# Fitting a minibinder to a DUF2384 domain

The target, a DUF2384 domain-containing protein from Xanthomonadaceae, poses a problem of mixed chemistry. Its site sets aromatic and aliphatic side chains among acids and arginines, across several helices and a tryptophan-rich tail. A partner must cover greasy surface while accommodating charges and backbone groups that would otherwise bond to water.

Target sequence: MSDRDDWDRFVAAIATEWVDNPTTRKILQLTSDKDLAMAIWACLRSQSLEWMQRAVPVLDGARPIDMLSSESAKDKLRWVLISNPWW

Starting binder sequence: MRLIISKKSYRLLMDYVGMDEEKADFFIRVLNAFVELGEEKNSIAVARSSISAYFSIQKRGIAEYGPKSERKRRSEGLDIVKDEVLSQLQ

Structure prediction before any mutation:
Amino acid sequence: MSDRDDWDRFVAAIATEWVDNPTTRKILQLTSDKDLAMAIWACLRSQSLEWMQRAVPVLDGARPIDMLSSESAKDKLRWVLISNPWW
Amino acid sequence: MRLIISKKSYRLLMDYVGMDEEKADFFIRVLNAFVELGEEKNSIAVARSSISAYFSIQKRGIAEYGPKSERKRRSEGLDIVKDEVLSQLQ
């Protein structure tokens, strides 16, 4: 099963958790990608904006907000979100 | 339907796999969302395959990012929880 199919299935599973609030509006503004915004919100909730600006070890110290520049960088971000790196 | 997660399995997610309470609760919500997907499509196979794939992704995440000394234990914890979950989808 492709990584994109896995991502689409995950987004479908967590889509109902999306709500309209100042935090989610900012996540959507920063990502310009609704599926990615929904995944960040579902995984990180109130910590979403702080997480996006933090150097994250599983991203080799990159900040999530700096990984929005290409589909390749976004694919790394998608993988981190779906693979539950807080295990 | 809603999955019944035993206290043993919940503790395995936290103590073996290393999830905190919020992450364990989220993980369980994702599993229940896959059960709902199967119900929506009138297909227990969809629920089972979606859940199995999600557990496989977690094991891949452990293999890639987890502390090397804990990878086997964390993956084994996931397998035990997976077996309990899939046993409810027959």

The 90-residue binder initially meets the site with its second and third helices. Every structure and binding effect described here is computed, not measured. In each round a script makes changes to the current lead, initially the starting design, and they are kept only if the variant takes its place.

## Round 1: lysine 41 to valine, isoleucine 57 to alanine, glutamine 58 to lysine

The variant is far inferior by the score, and its placement becomes uncertain. In the lead's third helix, Ile57 rests against target Asp6, Trp79, Ile82 and Ser83, while Gln58 hydrogen-bonds to the target Ile82 backbone. Alanine probably leaves a gap, though the changes cannot be separated. Binder Lys41 has no steady contact to lose.

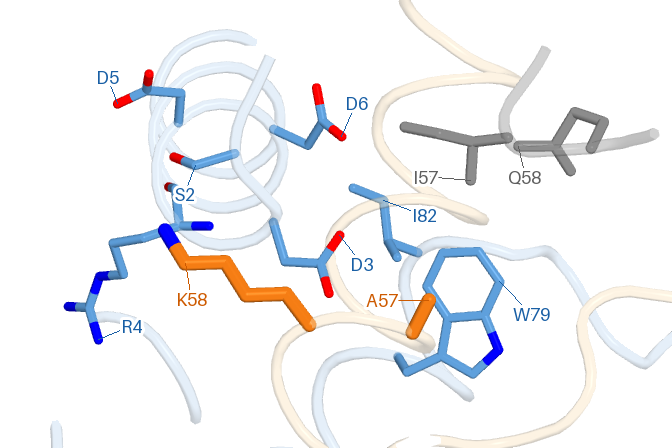
Ala57 and Lys58, laid onto the earlier pose near target Asp6, Trp79 and Ile82, with old side chains gray, new ones orange and target residues blue. These views use one predicted model apiece and draw its polar contacts as dashes; the text goes by what most predictions agree on, which may be fewer bonds.

## Round 2: phenylalanine 26 to leucine, glycine 61 to alanine, isoleucine 62 to valine

By the score, this design is much inferior. Binder Phe26, in the second helix, spans target Phe10, Ile14, Ala42 and Cys43; leucine reaches only Cys43, suggesting that this hydrophobic patch needs a broad ring. Binder Ala61 meets target Ser83 and Val62 retains target Trp87, but binder Tyr65 loses its hydrogen bond to target Trp79.

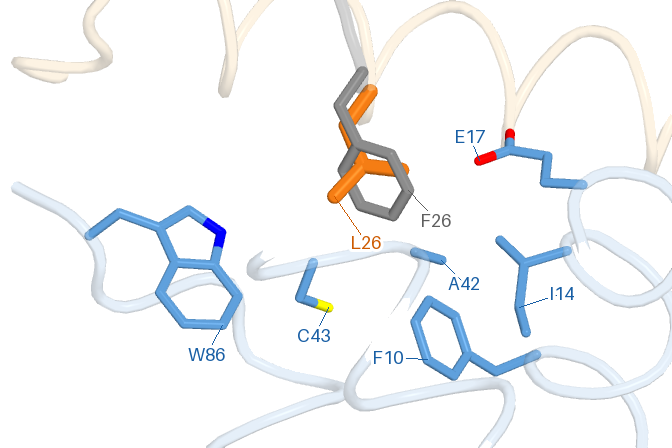
Phenylalanine 26 to leucine, beside target Phe10, Ile14, Ala42 and Cys43.

## Round 3: phenylalanine 26 to leucine, arginine 29 to glutamate, arginine 60 to tyrosine

The result is greatly inferior by the score, with no reliable binding geometry. Besides the ring at 26, the binder gives up the arginines behind two salt bridges: Arg29 to target Glu17, and Arg60 to target Asp3. Glutamate at 29 could repel Glu17, despite ending a like-charge encounter with target Arg45.

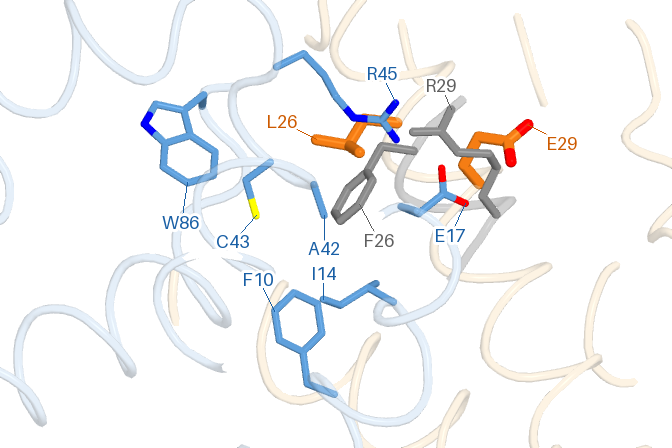
Leu26 and Glu29, with target Phe10, Glu17 and Arg45.

## Round 4: phenylalanine 34 to valine, isoleucine 57 to asparagine, tyrosine 65 to histidine

This combination proves far inferior by the score. Binder Phe34 covers target Arg9 and Ala13, whereas valine only grazes Ala13. Asn57 hydrogen-bonds to target Asp6 but abandons Ile82 and Ser83. His65 keeps target Val58, losing both tryptophans that tyrosine touches. Reduced nonpolar coverage plausibly outweighs the new bond.

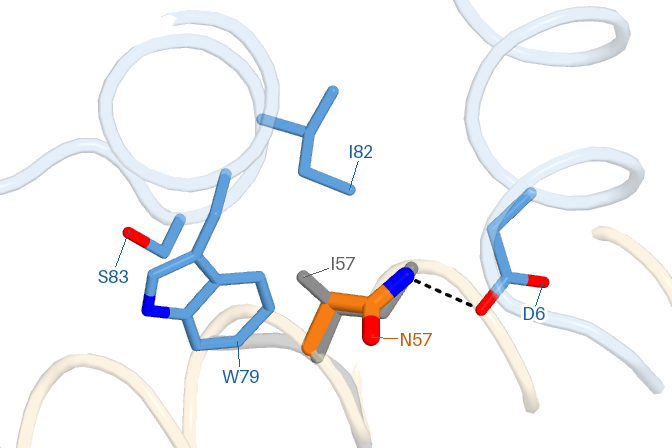
Isoleucine 57 to asparagine, among target Asp6, Trp79, Ile82 and Ser83.

## Round 5: arginine 2 to glutamate, asparagine 42 to glycine, lysine 82 to leucine

The score is essentially unchanged, and the current lead stays. These binder positions, two in loops and one in the fourth helix, make no steady target contact before or after, which probably explains their tolerance.

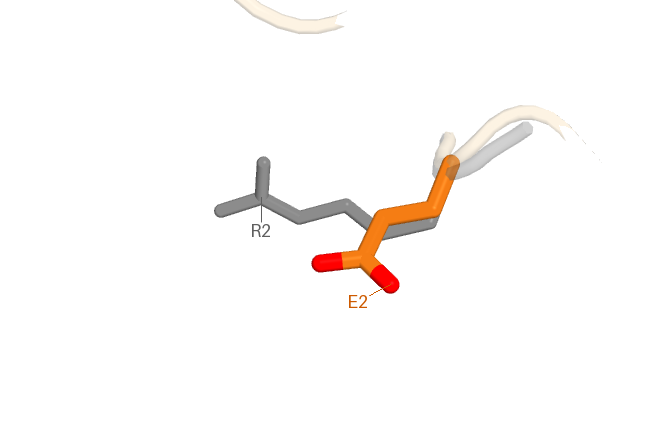
Arginine 2 to glutamate, with no target residue near enough to draw.

## Round 6: arginine 29 to alanine, isoleucine 57 to tyrosine, glutamine 58 to leucine

The score marks this variant as greatly inferior. Binder Tyr57 keeps isoleucine's partners and adds hydrogen bonds to target Asp3 and Asp6. However, Ala29 forfeits the salt bridge, and Leu58 lies against target Ser83 and Pro85 without glutamine's backbone bond. Binder Glu64 and Tyr65 also lose their bonds to target Trp79, so local gains may come at their neighbors' expense.

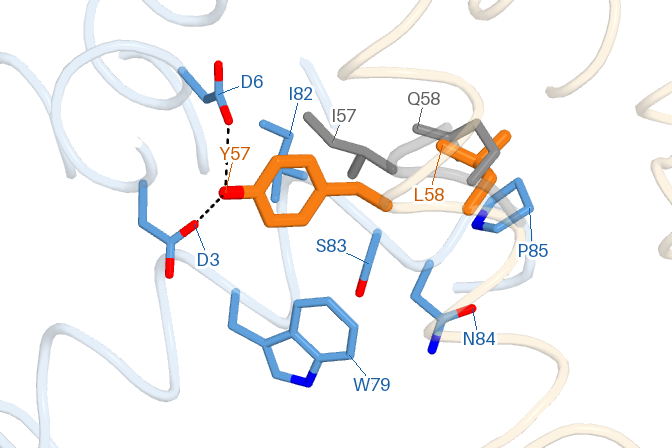
Tyr57 and Leu58, near target Asp3, Asp6, Trp79 and Pro85.

## Round 7: alanine 33 to glutamate, arginine 60 to leucine, glycine 61 to methionine

Far inferior by the score, this design has no dependable pose. In the lead, binder Ala33 sits against target Ala13, and Gly61 skims target Trp79, Ser83 and Trp87. Methionine may crowd that close approach, while leucine cannot reproduce Arg60's pairing with target Asp3.

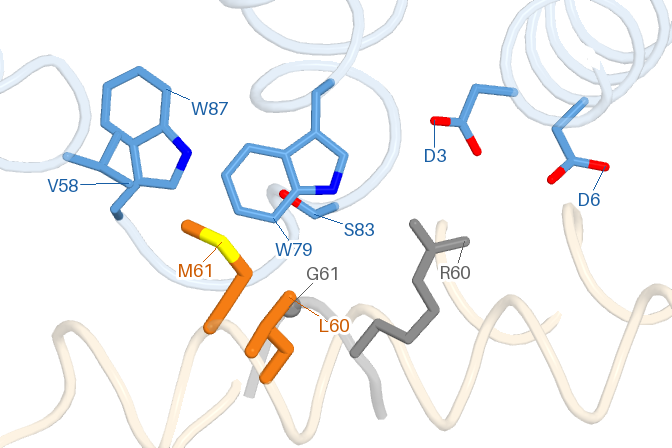
Met61 and Leu60, with target Asp3, Trp79, Ser83 and Trp87.

## Round 8: leucine 12 to phenylalanine, glutamate 22 to tyrosine, serine 50 to aspartate

The variant is superior by the score and becomes the current lead, carrying all three changes forward. In the binder's second helix, Tyr22 lies against target Cys43 and hydrogen-bonds to its backbone, where glutamate has no steady partner. In the third, Asp50 turns serine's glancing contact with target Arg9 into a salt bridge. Either could help; binder Phe12, like leucine, stays off the interface. Binder Leu37 also settles onto target Ala12 and Ala13.

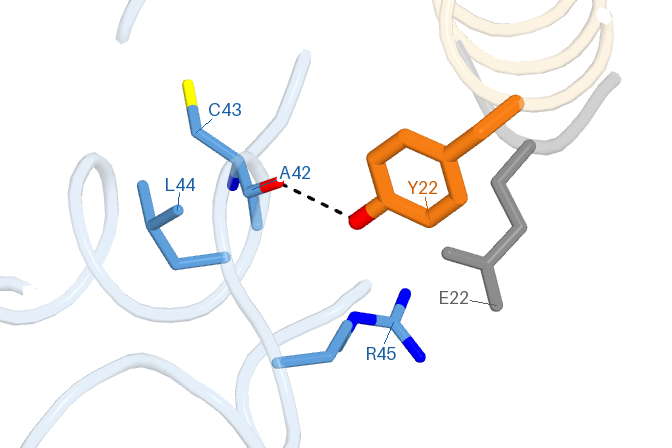
Glutamate 22 to tyrosine, beside target Ala42, Cys43 and Arg45.

## Round 9: lysine 23 to histidine, arginine 29 to threonine, leucine 37 to alanine

These second-helix changes leave the design much inferior by the score. In the current lead, Lys23 bonds to the target Pro85 backbone and touches Trp87; histidine rests on target Trp86 instead. Thr29 scarcely reaches target Glu17, and Ala37 loses both target alanines. The shorter side chains apparently lack the necessary reach.

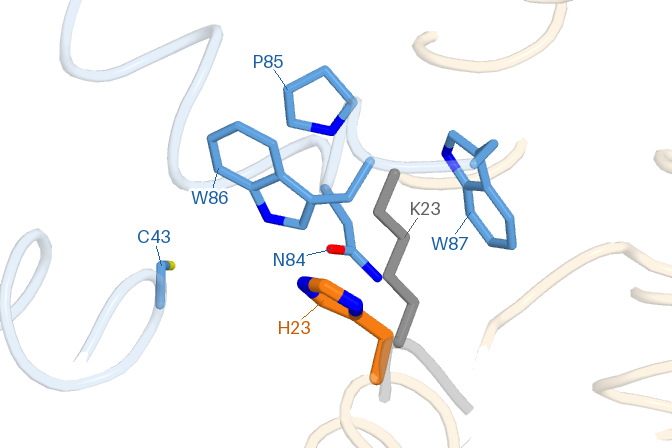
Lysine 23 to histidine, near target Pro85, Trp86 and Trp87.

## Round 10: tyrosine 22 to leucine, lysine 23 to glutamate, phenylalanine 27 to tyrosine

Here the design is inferior by the score. Binder Leu22 loses target Cys43, and Glu23 trades the Pro85 bond for contact with target Trp86. Neither new side chain can donate a hydrogen bond to a backbone carbonyl, a likely cost. Binder position 27 stays clear of the target.

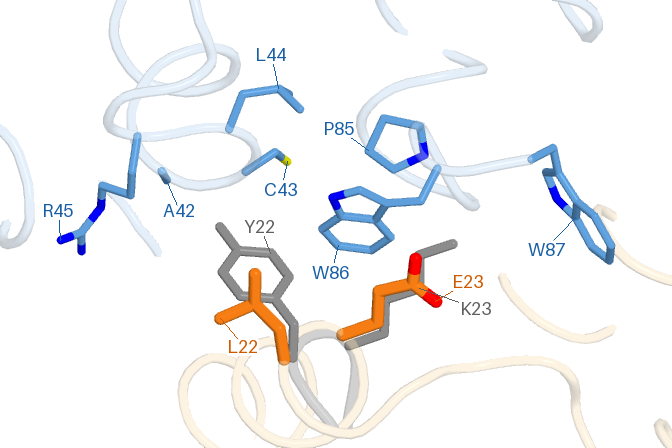
Glu23 and Leu22, with target Cys43, Pro85 and Trp86.

## Round 11: leucine 37 to isoleucine, isoleucine 57 to glutamine, arginine 60 to valine

By the score, the variant is inferior. Binder Ile37 retains target Ala12 but not Ala13. Gln57 bonds to target Asp6 and keeps Trp79 and Ile82, losing Ser83. Val60 still touches target Trp79 but cannot pair with Asp3, suggesting that arginine's charge matters alongside its hydrocarbon stem.

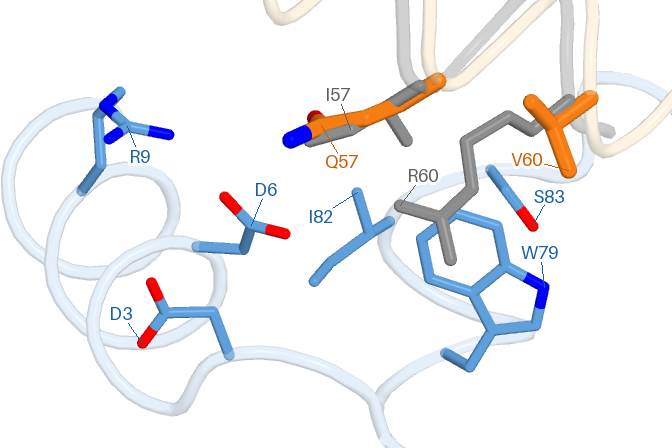
Gln57 and Val60, near target Asp3, Asp6, Trp79 and Ile82.

## Round 12: phenylalanine 26 to arginine, leucine 37 to glycine, leucine 78 to methionine

This design is far inferior by the score. Binder Arg26 leaves target Phe10 and Ile14 and only brushes the surrounding residues, including Glu17; a flexible cation seems a poor substitute for the ring. Gly37 gives up the target alanines, while binder position 78 remains out of contact.

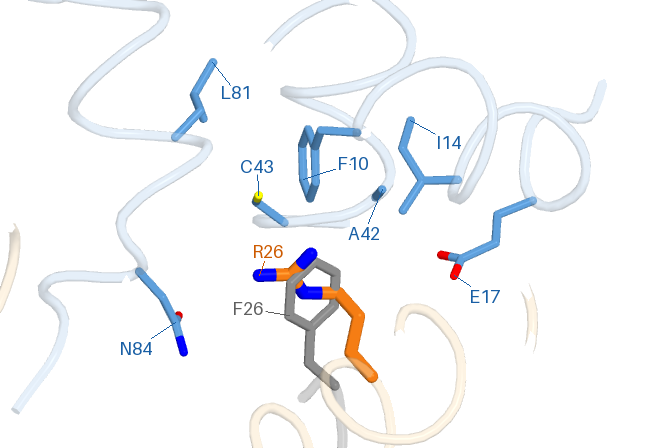
Phenylalanine 26 to arginine, among target Phe10, Ile14, Glu17 and Cys43.

## Round 13: methionine 19 to glutamate, alanine 33 to glutamine, glutamine 58 to histidine

Superior by the score, this variant becomes the current lead with all three changes. Binder His58 exchanges the bond to target Ile82 for contact with Ser83 and Asn84. Gln33 keeps target Ala13, and loop position 19 still has no steady partner. Elsewhere, binder Tyr16 gains contact with target Pro85 and Trp86, including a backbone hydrogen bond, although Tyr22 loses its bond to target Cys43. The benefit may therefore be indirect.

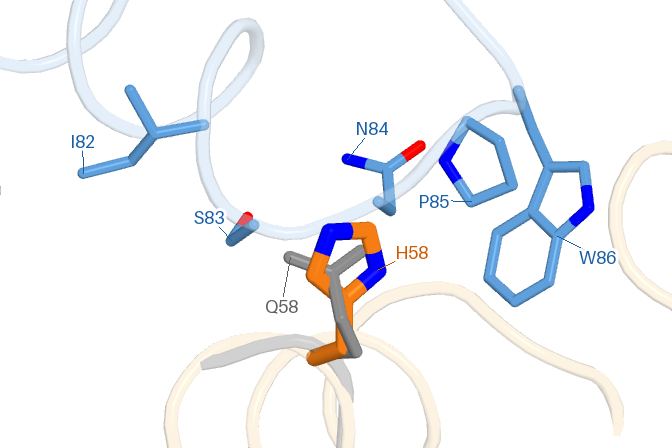
Glutamine 58 to histidine, beside target Ile82, Ser83 and Asn84.

## Round 14: alanine 53 to glutamate, histidine 58 to tyrosine, glutamate 64 to tryptophan

The score rates these third-helix changes inferior. Glu53 keeps alanine's contact with target Arg9 but brings negative charge near target Asp6. Tyr58 preserves histidine's partners, while Trp64 loses glutamate's hydrogen bond to target Trp79 and hardly meets its ring. Repulsion and the missing bond are plausible causes.

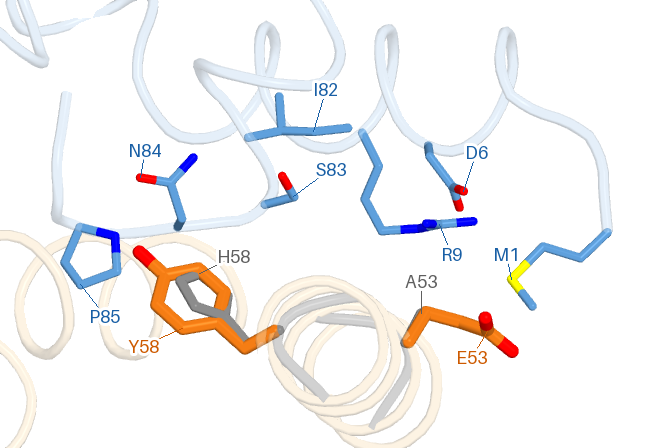
Tyr58 and Glu53, with target Asp6, Arg9, Ser83 and Asn84.

## Round 15: glutamine 33 to glutamate, histidine 58 to serine, isoleucine 62 to phenylalanine

The outcome is inferior by the score. Binder Glu33 retains target Ala13, and Phe62 meets target Trp86 more fully than isoleucine does, but Ser58 only grazes target Asn84. Binder Tyr16 loses its backbone bond, and Tyr22 the hold it has in the lead on target Arg45. These scattered losses may outweigh the added aromatic contact.

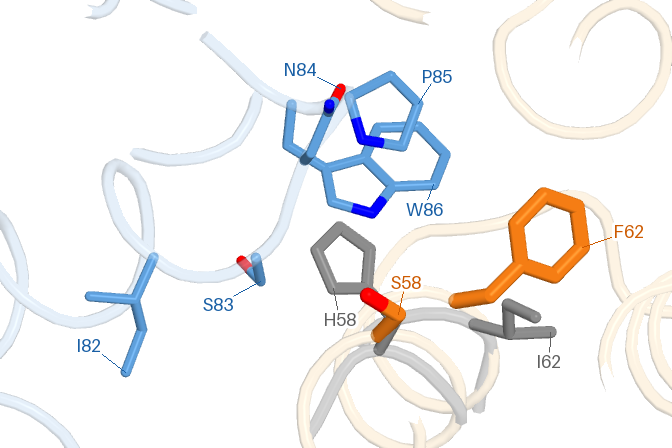
Ser58 and Phe62, near target Ser83, Asn84 and Trp86.

## Round 16: aspartate 50 to phenylalanine, alanine 53 to valine, histidine 58 to glutamine

The two designs are about level by the score, so the current lead stands. Binder Phe50 lies against target Arg9 without a salt bridge, Val53 touches that arginine only lightly, and Gln58 restores the bond to target Ile82. Unless the changes offset one another, neither Asp50's charge nor His58 appears essential.

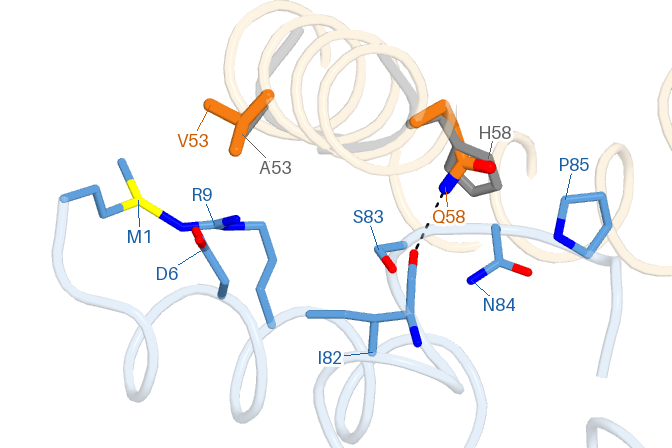
Gln58 and Val53, with target Asp6, Arg9 and Ile82.

## Round 17: valine 17 to phenylalanine, tyrosine 54 to isoleucine, glycine 66 to leucine

This variant is inferior by the score. In the binder's first helix, Phe17 meets target Pro85 just as valine does, and loop residue Leu66 gains firmer contact with target Trp86. Ile54, however, largely loses tyrosine's contact with target Phe10. Binder Tyr65 regains a bond to target Trp79 but stops packing against it and Val80. Lost ring contacts may explain the decline.

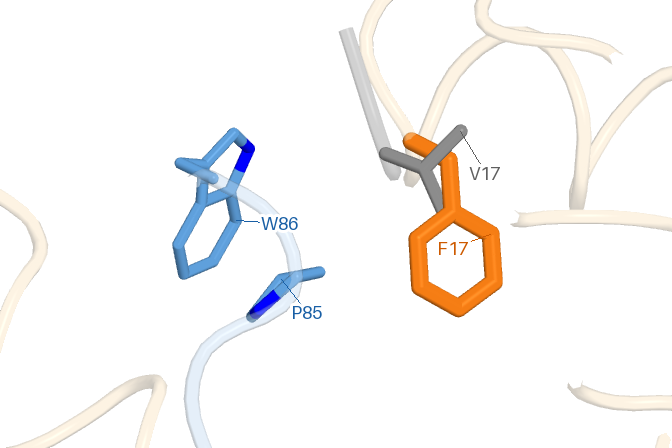
Valine 17 to phenylalanine, beside target Pro85 and Trp86.

## What the target wants from a binder

The best design comes from round 13 and includes the changes of round 8. It is far superior to the start by the score, with a confidently predicted interface.

Final binder sequence: MRLIISKKSYRFLMDYVGEDEYKADFFIRVLNQFVELGEEKNSIAVARSDISAYFSIHKRGIAEYGPKSERKRRSEGLDIVKDEVLSQLQ

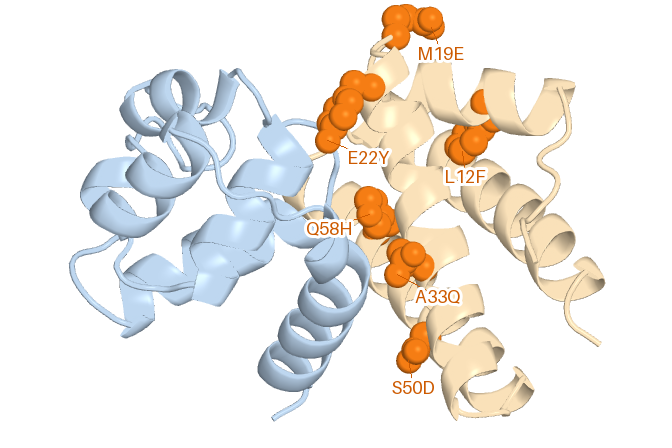
The final complex, with target pale blue, binder pale orange and side chains differing from the start as orange spheres.

Because changes come in groups, individual preferences are inferences. The predictions favor a hydrophobic center: binder Phe26 and Tyr54 against target Phe10, Phe34 and Leu37 over the target's Ala13 and Ala12, and Ile57 and Tyr65 against target Trp79. Around it they favor arginines at binder 29 and 60, facing target Glu17 and Asp3, and Glu64 accepting a hydrogen bond from target Trp79.

At the edges, the modelled interface uses hydrogen-bond donors at binder 22 and 23, tyrosine and lysine, to reach the target backbone, with binder Tyr16 against target Pro85 and Trp86. Binder 58 appears to accept histidine or glutamine, and 50 aspartate or phenylalanine.

The predictions argue against shrinking the central hydrophobic residues, putting charge at binder 26, removing either arginine, enlarging Gly61 or placing an acid beside target Asp6. A new contact is not enough if established ones are lost with it.